User: Which surface does this antibody Fv cover on its target, a MYND finger from Betaproteobacteria?

Target: MAKLLLLILVGVIAYKWWRSKQVDARTDEPSRPVENMVRCKQCGVYLPQSDACGGGAAWFCSAEHEREFHAKNKN

Starting design: VH: QVQLVQSGAEVKKPGASVKLSCKASGFLSTNDVISWVRQAPGQGLEWMGEILPVDDDTNYAQKFQGRVTITADTSTSTAYMELSSLRSEDTAVYYCARLIFVLIDPSRGRYLGSFDSWGQGTLVTVSS VL: DIQMTQSPSSLSASVGDKVTITCHASQGIYNGAAWYQQKPGKAPKPLIYATSKLHSGVPSRFSGGGSGADYTLTISSLQPEDFATYYCQQQYGLHLTFGQGTKVEIK

Predicted structure:
């Protein structure tokens, strides 16, 4: 009785430890954001649309890159 | 696991256009960046461009500006690449690939892309 | 555009050898290096992303490293199935670019 309960407890602890390692490994996997992603026209990084500057035809990761893009393409 | 299935081989004459398709077997969301990469016989990989379906945002390699058009139809889970004014040096295998996002800067929410799935390739032969 | 230059362009090696392939970017790419394996008649297979992170299902004998403009792919103990062409690729610039490839052949 007591030895069987101890084996079950050890098994539960090993399973939780193994599952914890699986979760840690998943933090290194490519992520799939649920929000619409946009690409900075100046530098090419991807970011959530809600975090981006600009809109419509062009998105940017910062106000600085938006200014740099428009300065380069002045017309 | 998304599978990308491309249209069949094409034979074209110089000056013609070709339009290739790339169908995802699963859902193609507005966050699925589709790129086109070609490989001439015995040569390396050459990135042609990409589309991010949000606002049909396209980004083309400088070499192909003016000749390449990449589109996507999320309702059919299909991306397309059209290359115009074909020349013999455009003879290549054309791949589509799906890029997924890898978080690299959590504090700024910045991502890099990683190609996780590639289509089987479509041979386009341009012969005079 | 960011140029990616691989070295060597080809190499011959025996099963069990350690193989190192280098890739030099024309400017810093801030750990935005990826590596692909391609066998004849097949689509490229992803190996490494973000400099050193293995794609799912990639054997642990593959490793990546580097920083700034200089990046490496290492195969710690070459296996028969590793004979292929390897490409580096940068994902940092506006336009993606690949290295010219490194063909790994059996000695």
């Amino acid at each position: 009785m007591a030895k069987l309960l101890l084996l079950i407890l050890v098994g539960v602890i090993a399973y939780k430890w193994w599952r914890s390692k699986q979760v840690d490994a998943r933090t290194d996997e490519p992520s799939r954001p649920v929000e619409n992603m946009v690409r900075c026209k100046q530098c090419g990084v991807y970011l959530p649309q809600s975090d981006a500057c600009g809109g419509g035809a062009a998105w940017f990761c910062s106000a600085e890159h938006e200014r740099e893009f428009h300065a380069k393409n002045k017309n | 696991q998304v599978q990308l299935v491309q249209s069949g081989a094409e034979v074209k004459k110089p000056g013609a256009s070709v339009k290739l398709s790339c169908k995802a077997s699963g859902f193609l969301s507005t966050n699925d960046v589709i790129s086109w990469v070609r490989q001439a016989p015995g040569q390396g990989l050459e990135w042609m461009g990409e589309i991010l379906p949000v606002d049909d945002d396209t980004n083309y390699a400088q070499k192909f500006q003016g000749r390449v058009t990449i589109t996507a139809d999320t309702s059919t889970s299909t991306a397309y690449m059209e290359l115009s004014s074909l020349r013999s040096e455009d003879t290549a295998v054309y791949y589509c690939a799906r890029l997924i996002f890898v978080l690299i800067d959590p504090s700024r929410g910045r991502y890099l892309g990683s190609f996780d799935s590639w289509g089987q390739g479509t041979l386009v032969t341009v012969s005079s | 555009d960011i140029q990616m230059t691989q070295s060597p362009s080809s190499l011959s090696a025996s099963v069990g050898d350690k193989v190192t392939i280098t890739c030099h970017a024309s400017q810093g790419i801030y750990n935005g290096a990826a590596w692909y394996q391609q066998k004849p008649g097949k689509a490229p297979k992803p190996l490494i992303y973000a400099t050193s992170k293995l794609h799912s299902g990639v054997p642990s004998r593959f490793s990546g490293g580097g920083s700034g403009a200089d990046y490496t792919l290492t195969i710690s103990s070459l296996q028969p199935e590793d004979f292929a062409t390897y490409y580096c690729q940068q994902q940092y610039g506006l336009h993606l670019t690949f290295g010219q490839g490194t063909k790994v052949e059996i000695k």

Reply: It covers a target loop around Pro30 and Pro33 and the strands carrying Met37, Arg39 and Tyr46, mostly with its heavy-chain loops. Numbering is sequential along each chain. All structures and binding outcomes here are computed, not measured.

User: What is your verdict on heavy-chain Phe101 to Ile with light-chain Leu94 to Ile?

Reply: Unfavourable; predicted binding falls below the starting design, which remains the reference, meaning the best so far. Phe101 rests against target Pro33, Met37 and Tyr46, while Leu94 touches target Cys43 and hydrogen-bonds through its backbone to Arg39. The candidate cannot be placed reliably, and neither mutation can be singled out.

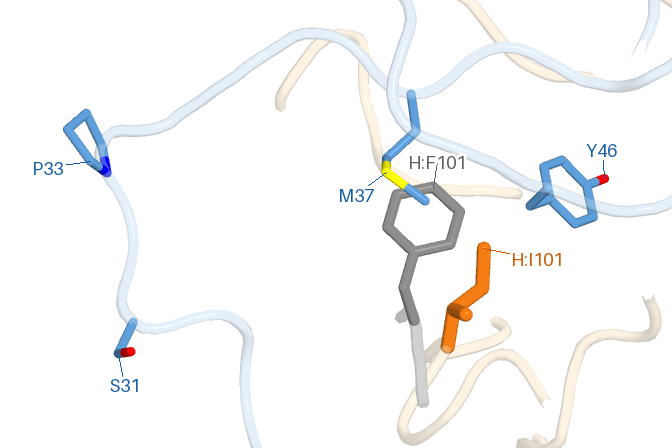
Heavy-chain Phe101 to Ile near target Pro33, Met37 and Tyr46, with the old side chain gray, the new orange and the target blue. Only one of the repeated predictions is pictured each time, with dashes for its possible hydrogen bonds; the discussion ignores those that don't recur across predictions.

User: How does heavy-chain Asp57 to Pro with light-chain Lys53 to Glu compare with the reference?

Reply: It is predicted to bind about as well, and the reference stays. Asp57 gives up its salt bridge to target Lys41, and Lys53 its bridge to target Asp28. These pairings may be dispensable, or offset by new light-chain packing against the same target residues.

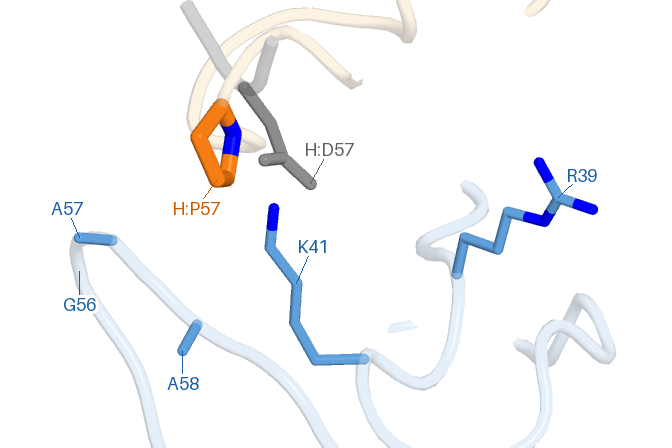
Heavy-chain Asp57 to Pro near target Arg39 and Lys41.

User: Would heavy-chain Leu52 to Asp with heavy-chain Leu99 to Ile make binding worse or better?

Reply: Worse, by prediction. Leu52 in CDR-H2 lies against target Val38 and Tyr46, and Leu99 only grazes that tyrosine. No dependable pose emerges, but a carboxylate would plausibly pay for shedding water on this hydrophobic patch. Ile99 may also contribute.

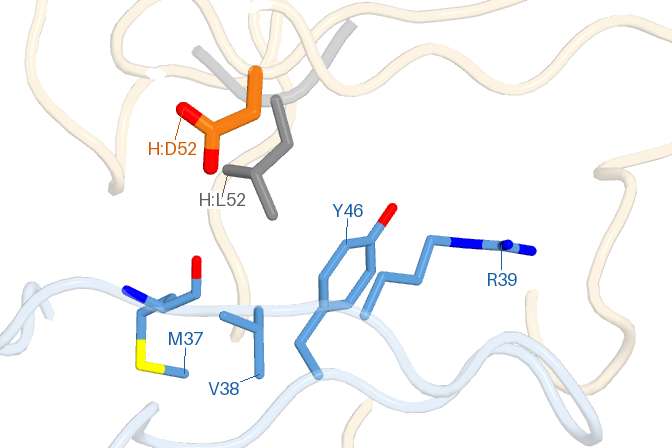
Heavy-chain Leu52 to Asp, laid onto the earlier pose, near target Val38 and Tyr46.

User: Is heavy-chain Leu52 to Met with heavy-chain Gly109 to Arg expected to enhance or reduce affinity?

Reply: It is expected to enhance it greatly, and becomes the reference. Flexible Met52 keeps leucine's contacts with target Val38 and Tyr46 and adds Met37 and Arg39. In CDR-H3, where glycine hardly reached the target, Arg109 forms salt bridges with target Glu35 and Asp51, hydrogen-bonds to Ser50 and leans on Pro48. Broader packing and charge pairing could both help, though their shares are unknown.

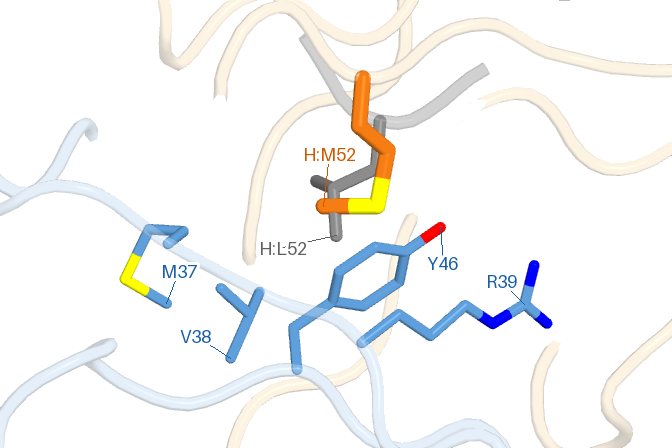
Heavy-chain Leu52 to Met near target Met37, Val38, Arg39 and Tyr46.

User: Is heavy-chain Asn59 to Val with light-chain Tyr92 to Thr a neutral change?

Reply: Yes, neutral in the prediction, and it is not kept. Position 59 skims target Arg39 either way, with valine also brushing Lys41, and position 92 stays at the fringe of target Cys43. Such faint contacts probably contribute little.

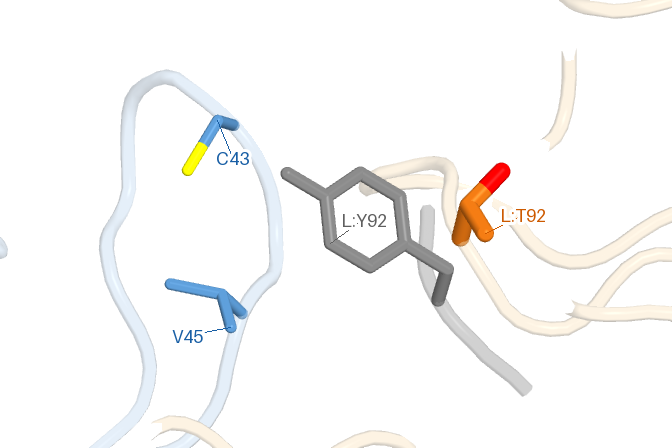
Light-chain Tyr92 to Thr near target Cys43 and Val45.

User: What verdict would you give the heavy-chain mutations Asn31 to Phe, Arg98 to Asp and Arg109 to Trp?

Reply: Unfavourable; computed binding goes down. Asp98 turns a like-charge encounter with target Arg32 into a salt bridge. However, Phe31 trades hydrogen bonds to the backbone of target Pro33, Glu35 and Met37 for packing, and Trp109 still touches target Pro48 but cannot form salt bridges with Glu35 and Asp51. The polar losses seem to outweigh the gain.

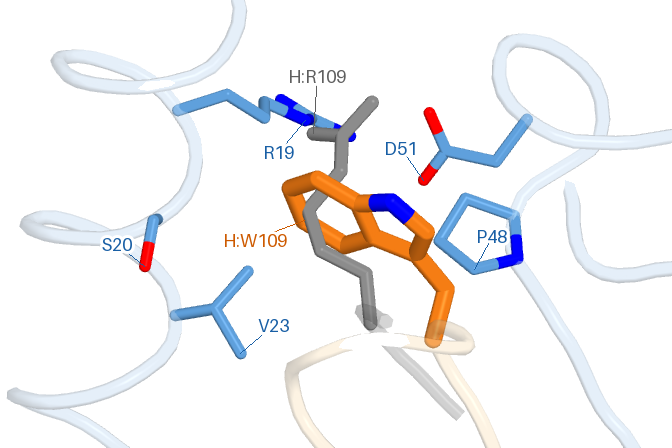
Heavy-chain Arg109 to Trp, with the old binder laid onto the new pose, near target Arg19, Val23, Pro48 and Asp51.

User: Describe how heavy-chain Ser29 to Trp with heavy-chain Tyr111 to Val binds.

Reply: It is predicted to bind far more weakly than the reference. Ser29 scarcely meets target Arg32, whereas Tyr111 sits against target Pro33, Met37 and Tyr46 and pairs with the Tyr46 backbone. Losing that central ring is the likelier cause, although without a trustworthy pose the bulky tryptophan remains a suspect.

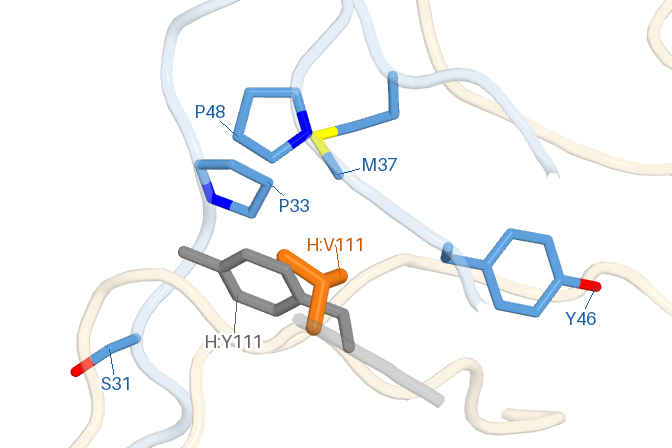
Heavy-chain Tyr111 to Val near target Pro33, Met37 and Tyr46.

User: Would the light-chain mutations Asn31 to Leu and Tyr49 to Asn make binding worse or better?

Reply: Neither, as modelled, so the reference stands. Position 31 makes no lasting target contact in either form. Shortening framework Tyr49 removes its packing against target Pro30, which suggests that this contact is expendable.

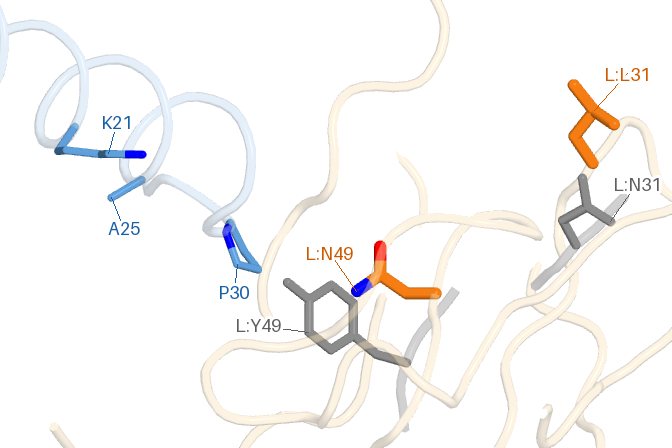
Light-chain Tyr49 to Asn and Asn31 to Leu, with target Lys21, Ala25 and Pro30.

User: Should heavy-chain Asn31 to Met and Val54 to Arg, plus light-chain Tyr49 to Gln, enhance or reduce affinity?

Reply: They are expected to do neither, and are not kept. Met31 still lies against target Asn36 and Met37 but lacks asparagine's hydrogen bonds. Arg54 touches target Asn36 as valine did, and Gln49 lets go of target Pro30. The Asn31 hydrogen bonds therefore look replaceable here.

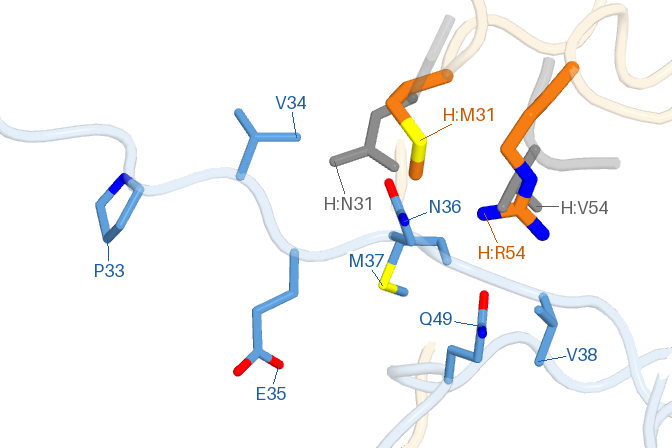
Heavy-chain Asn31 to Met and Val54 to Arg near target Asn36 and Met37.

User: Is heavy-chain Phe101 to Ile neutral on its own?

Reply: No, it is predicted to be beneficial, and becomes the reference. Ile101 retains target Pro33, Met37 and Tyr46. The pose shifts, the backbone hydrogen bond to target Ser31 passes to heavy-chain Leu103, and heavy-chain Ile100 reaches target Arg32. This resettling may explain the gain. The earlier loss with this mutation may reflect its light-chain partner or the different background.

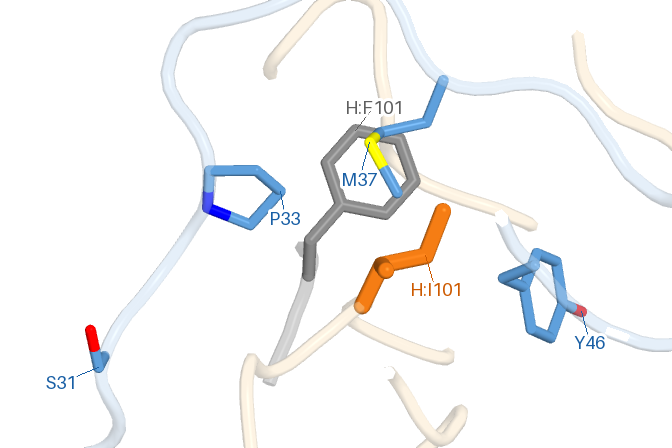
Heavy-chain Phe101 to Ile near target Ser31, Pro33, Met37 and Tyr46.

User: What is your verdict on the heavy-chain mutations Glu50 to Gln, Asp57 to Tyr and Thr58 to Glu?

Reply: Strongly unfavourable; predicted binding drops sharply. In the reference, Glu50 pairs with target Arg39, while Asp57 and the Thr58 backbone hold target Lys41. The candidate has no reliable pose. Since an earlier candidate tolerates losing Asp57, neutralising Glu50, or both acids together, is a plausible cause.

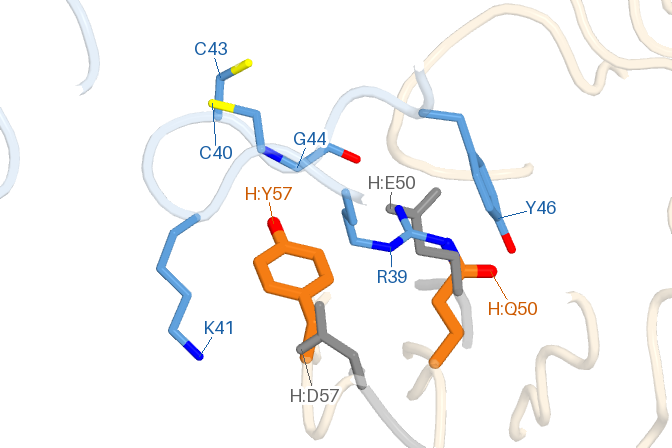
Heavy-chain Asp57 to Tyr and Glu50 to Gln near target Arg39, Lys41 and Tyr46.

User: How does heavy-chain Arg110 to His compare with the reference?

Reply: It is predicted to bind more weakly. Neither side chain holds a consistent contact with the target from this CDR-H3 position, so the contacts do not explain the loss.

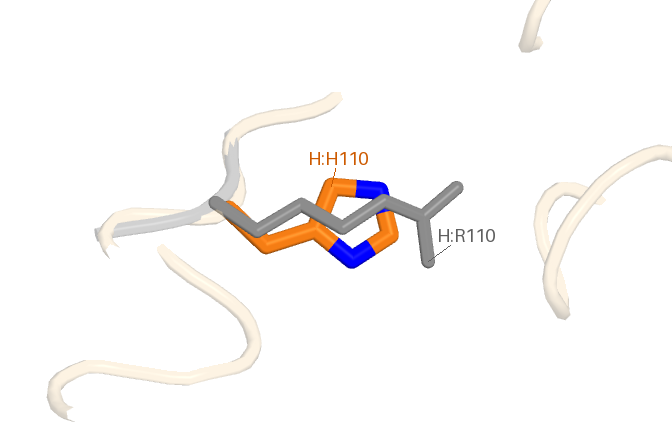
Heavy-chain Arg110 to His, with no target residue near enough to draw.

User: Would heavy-chain Asn31 to Val and Gly113 to Gln, plus light-chain Leu94 to Met, make binding worse or better?

Reply: Much worse, by computation. Valine cannot reproduce Asn31's hydrogen bonds to the backbone of target Glu35 and Met37. Gly113 lies just within reach of target Tyr46, and Leu94 rests on target Cys43 and Gly44. Glutamine might crowd CDR-H3 where glycine fits, but no credible pose is available to settle the cause.

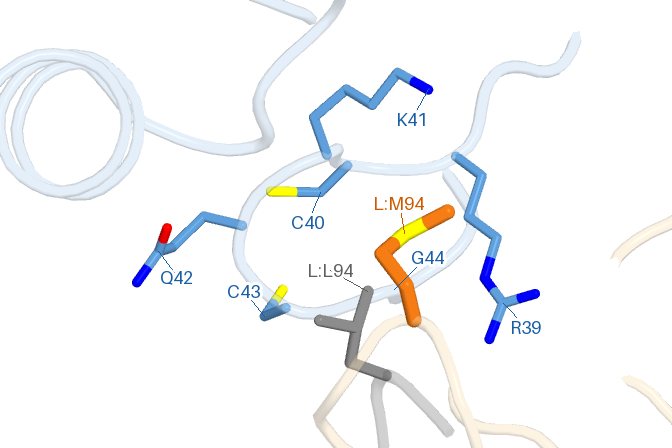
Light-chain Leu94 to Met near target Arg39, Cys43 and Gly44.

User: Are heavy-chain Ile101 to Phe and Arg110 to His, plus light-chain Gly32 to Pro, expected to enhance or reduce affinity?

Reply: They are expected to enhance it, and this candidate becomes the reference. In a shifted pose, His110 settles against target Val45, Leu47 and Cys61, a nonpolar patch that may suit its ring better than charged arginine. Phe101 keeps its packing and regains the backbone bond to target Ser31. Pro32 makes no lasting contact, though it could stiffen CDR-L1. Because His110 alone is unfavourable, the gain appears to depend on the combination.

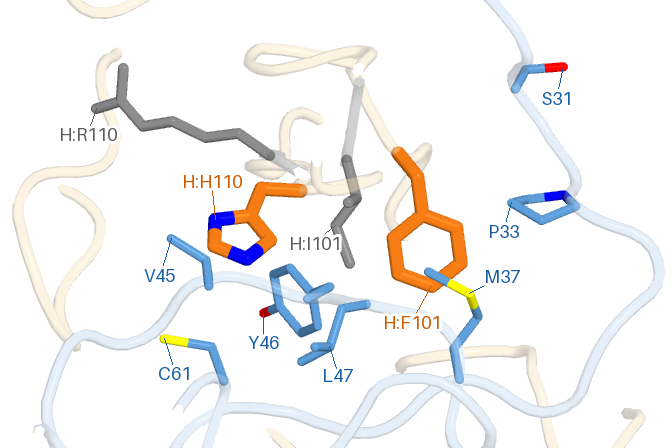
Heavy-chain Ile101 to Phe and Arg110 to His near target Ser31, Val45, Tyr46, Leu47 and Cys61.

User: Is heavy-chain Thr58 to Glu neutral for binding?

Reply: Yes, it is predicted to be neutral, and Thr58 stays. Either residue hydrogen-bonds to target Arg39 through its own backbone, so the side chain probably matters little.

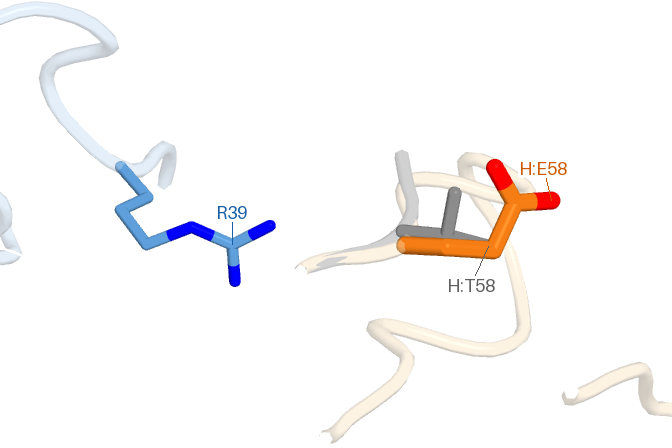
Heavy-chain Thr58 to Glu near target Arg39.

User: What verdict goes to heavy-chain Asn31 to Gly and Leu112 to Met, plus light-chain Leu94 to Val?

Reply: Neutral; modelled binding is flat and the reference stays. Gly31 gives up asparagine's target contacts, and Met112 leaves target Val45. As the pose moves, Val94 exchanges packing on target Gly44 for a backbone bond to Arg39, and heavy-chain Arg109 gains a hydrogen bond to target Ser50, perhaps compensating.

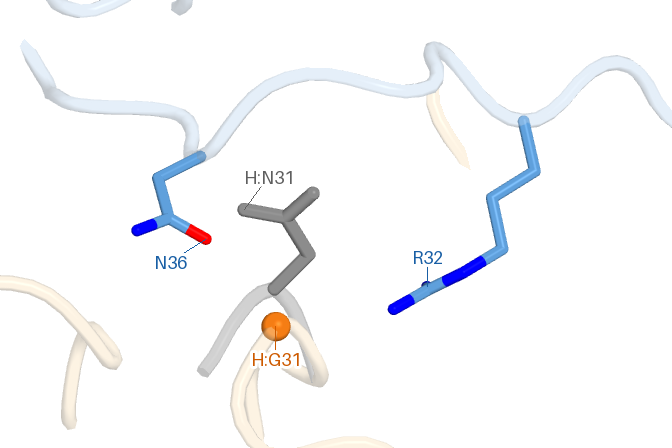
Heavy-chain Asn31 to Gly, with the old binder laid onto the new pose, near target Arg32 and Asn36.

User: Describe the binding of heavy-chain Asp32 to Gln and Arg109 to Tyr, plus light-chain Leu94 to Gln.

Reply: It is predicted to be weaker than the reference's. Gln32 loses the salt bridge to target Arg32, and Tyr109 keeps target Pro48 but forfeits the bridges to Glu35 and Asp51. Gln94 reaches target Arg39 and Lys41 in a shifted pose, apparently without making up for the lost charge pairs.

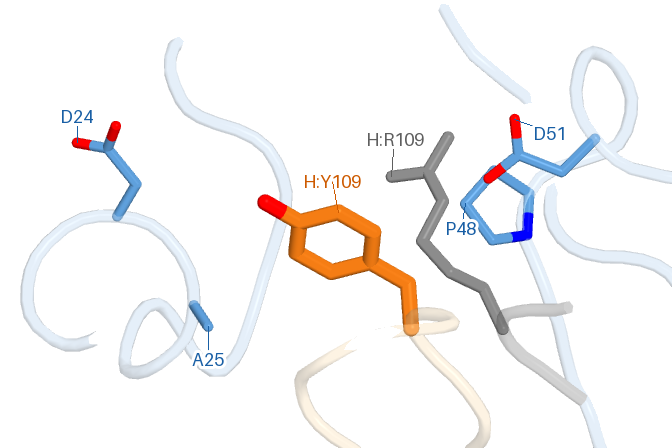
Heavy-chain Arg109 to Tyr, with the old binder laid onto the new pose, near target Pro48 and Asp51.

User: Would heavy-chain Val54 to Phe make binding worse or better?

Reply: Neither, by prediction, so Val54 stays. Valine only brushes target Met37, whereas the ring reaches target Asn36, Val38 and Gln49. Meanwhile heavy-chain Tyr111 loses target Pro33, which may cancel any benefit.

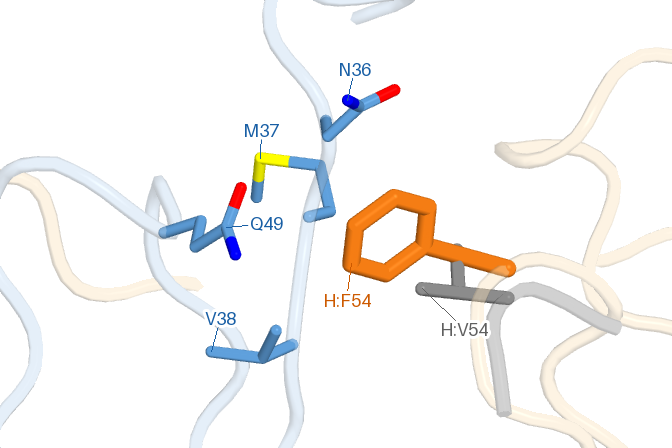
Heavy-chain Val54 to Phe near target Asn36, Val38 and Gln49.

User: Which design is best overall?

Reply: It is the one carrying heavy-chain Leu52 to Met, Gly109 to Arg and Arg110 to His, with light-chain Gly32 to Pro. Its predicted binding is far better than the starting design's, with moderate confidence in the modelled interface.

Final design: VH: QVQLVQSGAEVKKPGASVKLSCKASGFLSTNDVISWVRQAPGQGLEWMGEIMPVDDDTNYAQKFQGRVTITADTSTSTAYMELSSLRSEDTAVYYCARLIFVLIDPSRRHYLGSFDSWGQGTLVTVSS VL: DIQMTQSPSSLSASVGDKVTITCHASQGIYNPAAWYQQKPGKAPKPLIYATSKLHSGVPSRFSGGGSGADYTLTISSLQPEDFATYYCQQQYGLHLTFGQGTKVEIK

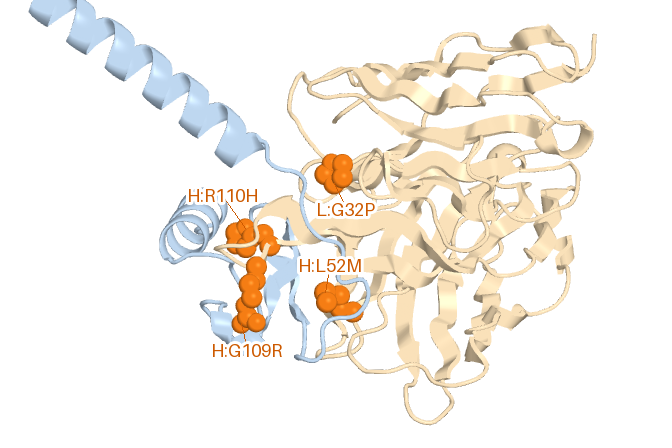
The whole final complex, with the target pale blue, the binder pale orange and side chains that differ from the start as orange spheres.

User: What does this target want from a binder?

Reply: The predictions favour a hydrophobic centre over target Pro33, Met37 and Tyr46, built from heavy-chain Tyr111, Met52 and either Phe or Ile at 101, depending on its neighbours. Around it they favour complementary charges: heavy-chain Arg109 facing target Glu35 and Asp51, heavy-chain Glu50 facing target Arg39, and perhaps heavy-chain Asp32 facing target Arg32. Heavy-chain His110 appears useful against target Val45 and Leu47 when accompanied by heavy-chain Phe101 and light-chain Pro32.

On the heavy chain, they argue against an acid at 52, an aromatic replacing Arg109, a small residue at 111, neutralising Glu50 and Asp57 together, and possibly enlarging Gly113. Most of these preferences are inferred from grouped mutations. Heavy-chain positions 54, 58 and 59 and light-chain positions 49, 53 and 92 accept the substitutions tried, with little change in predicted binding.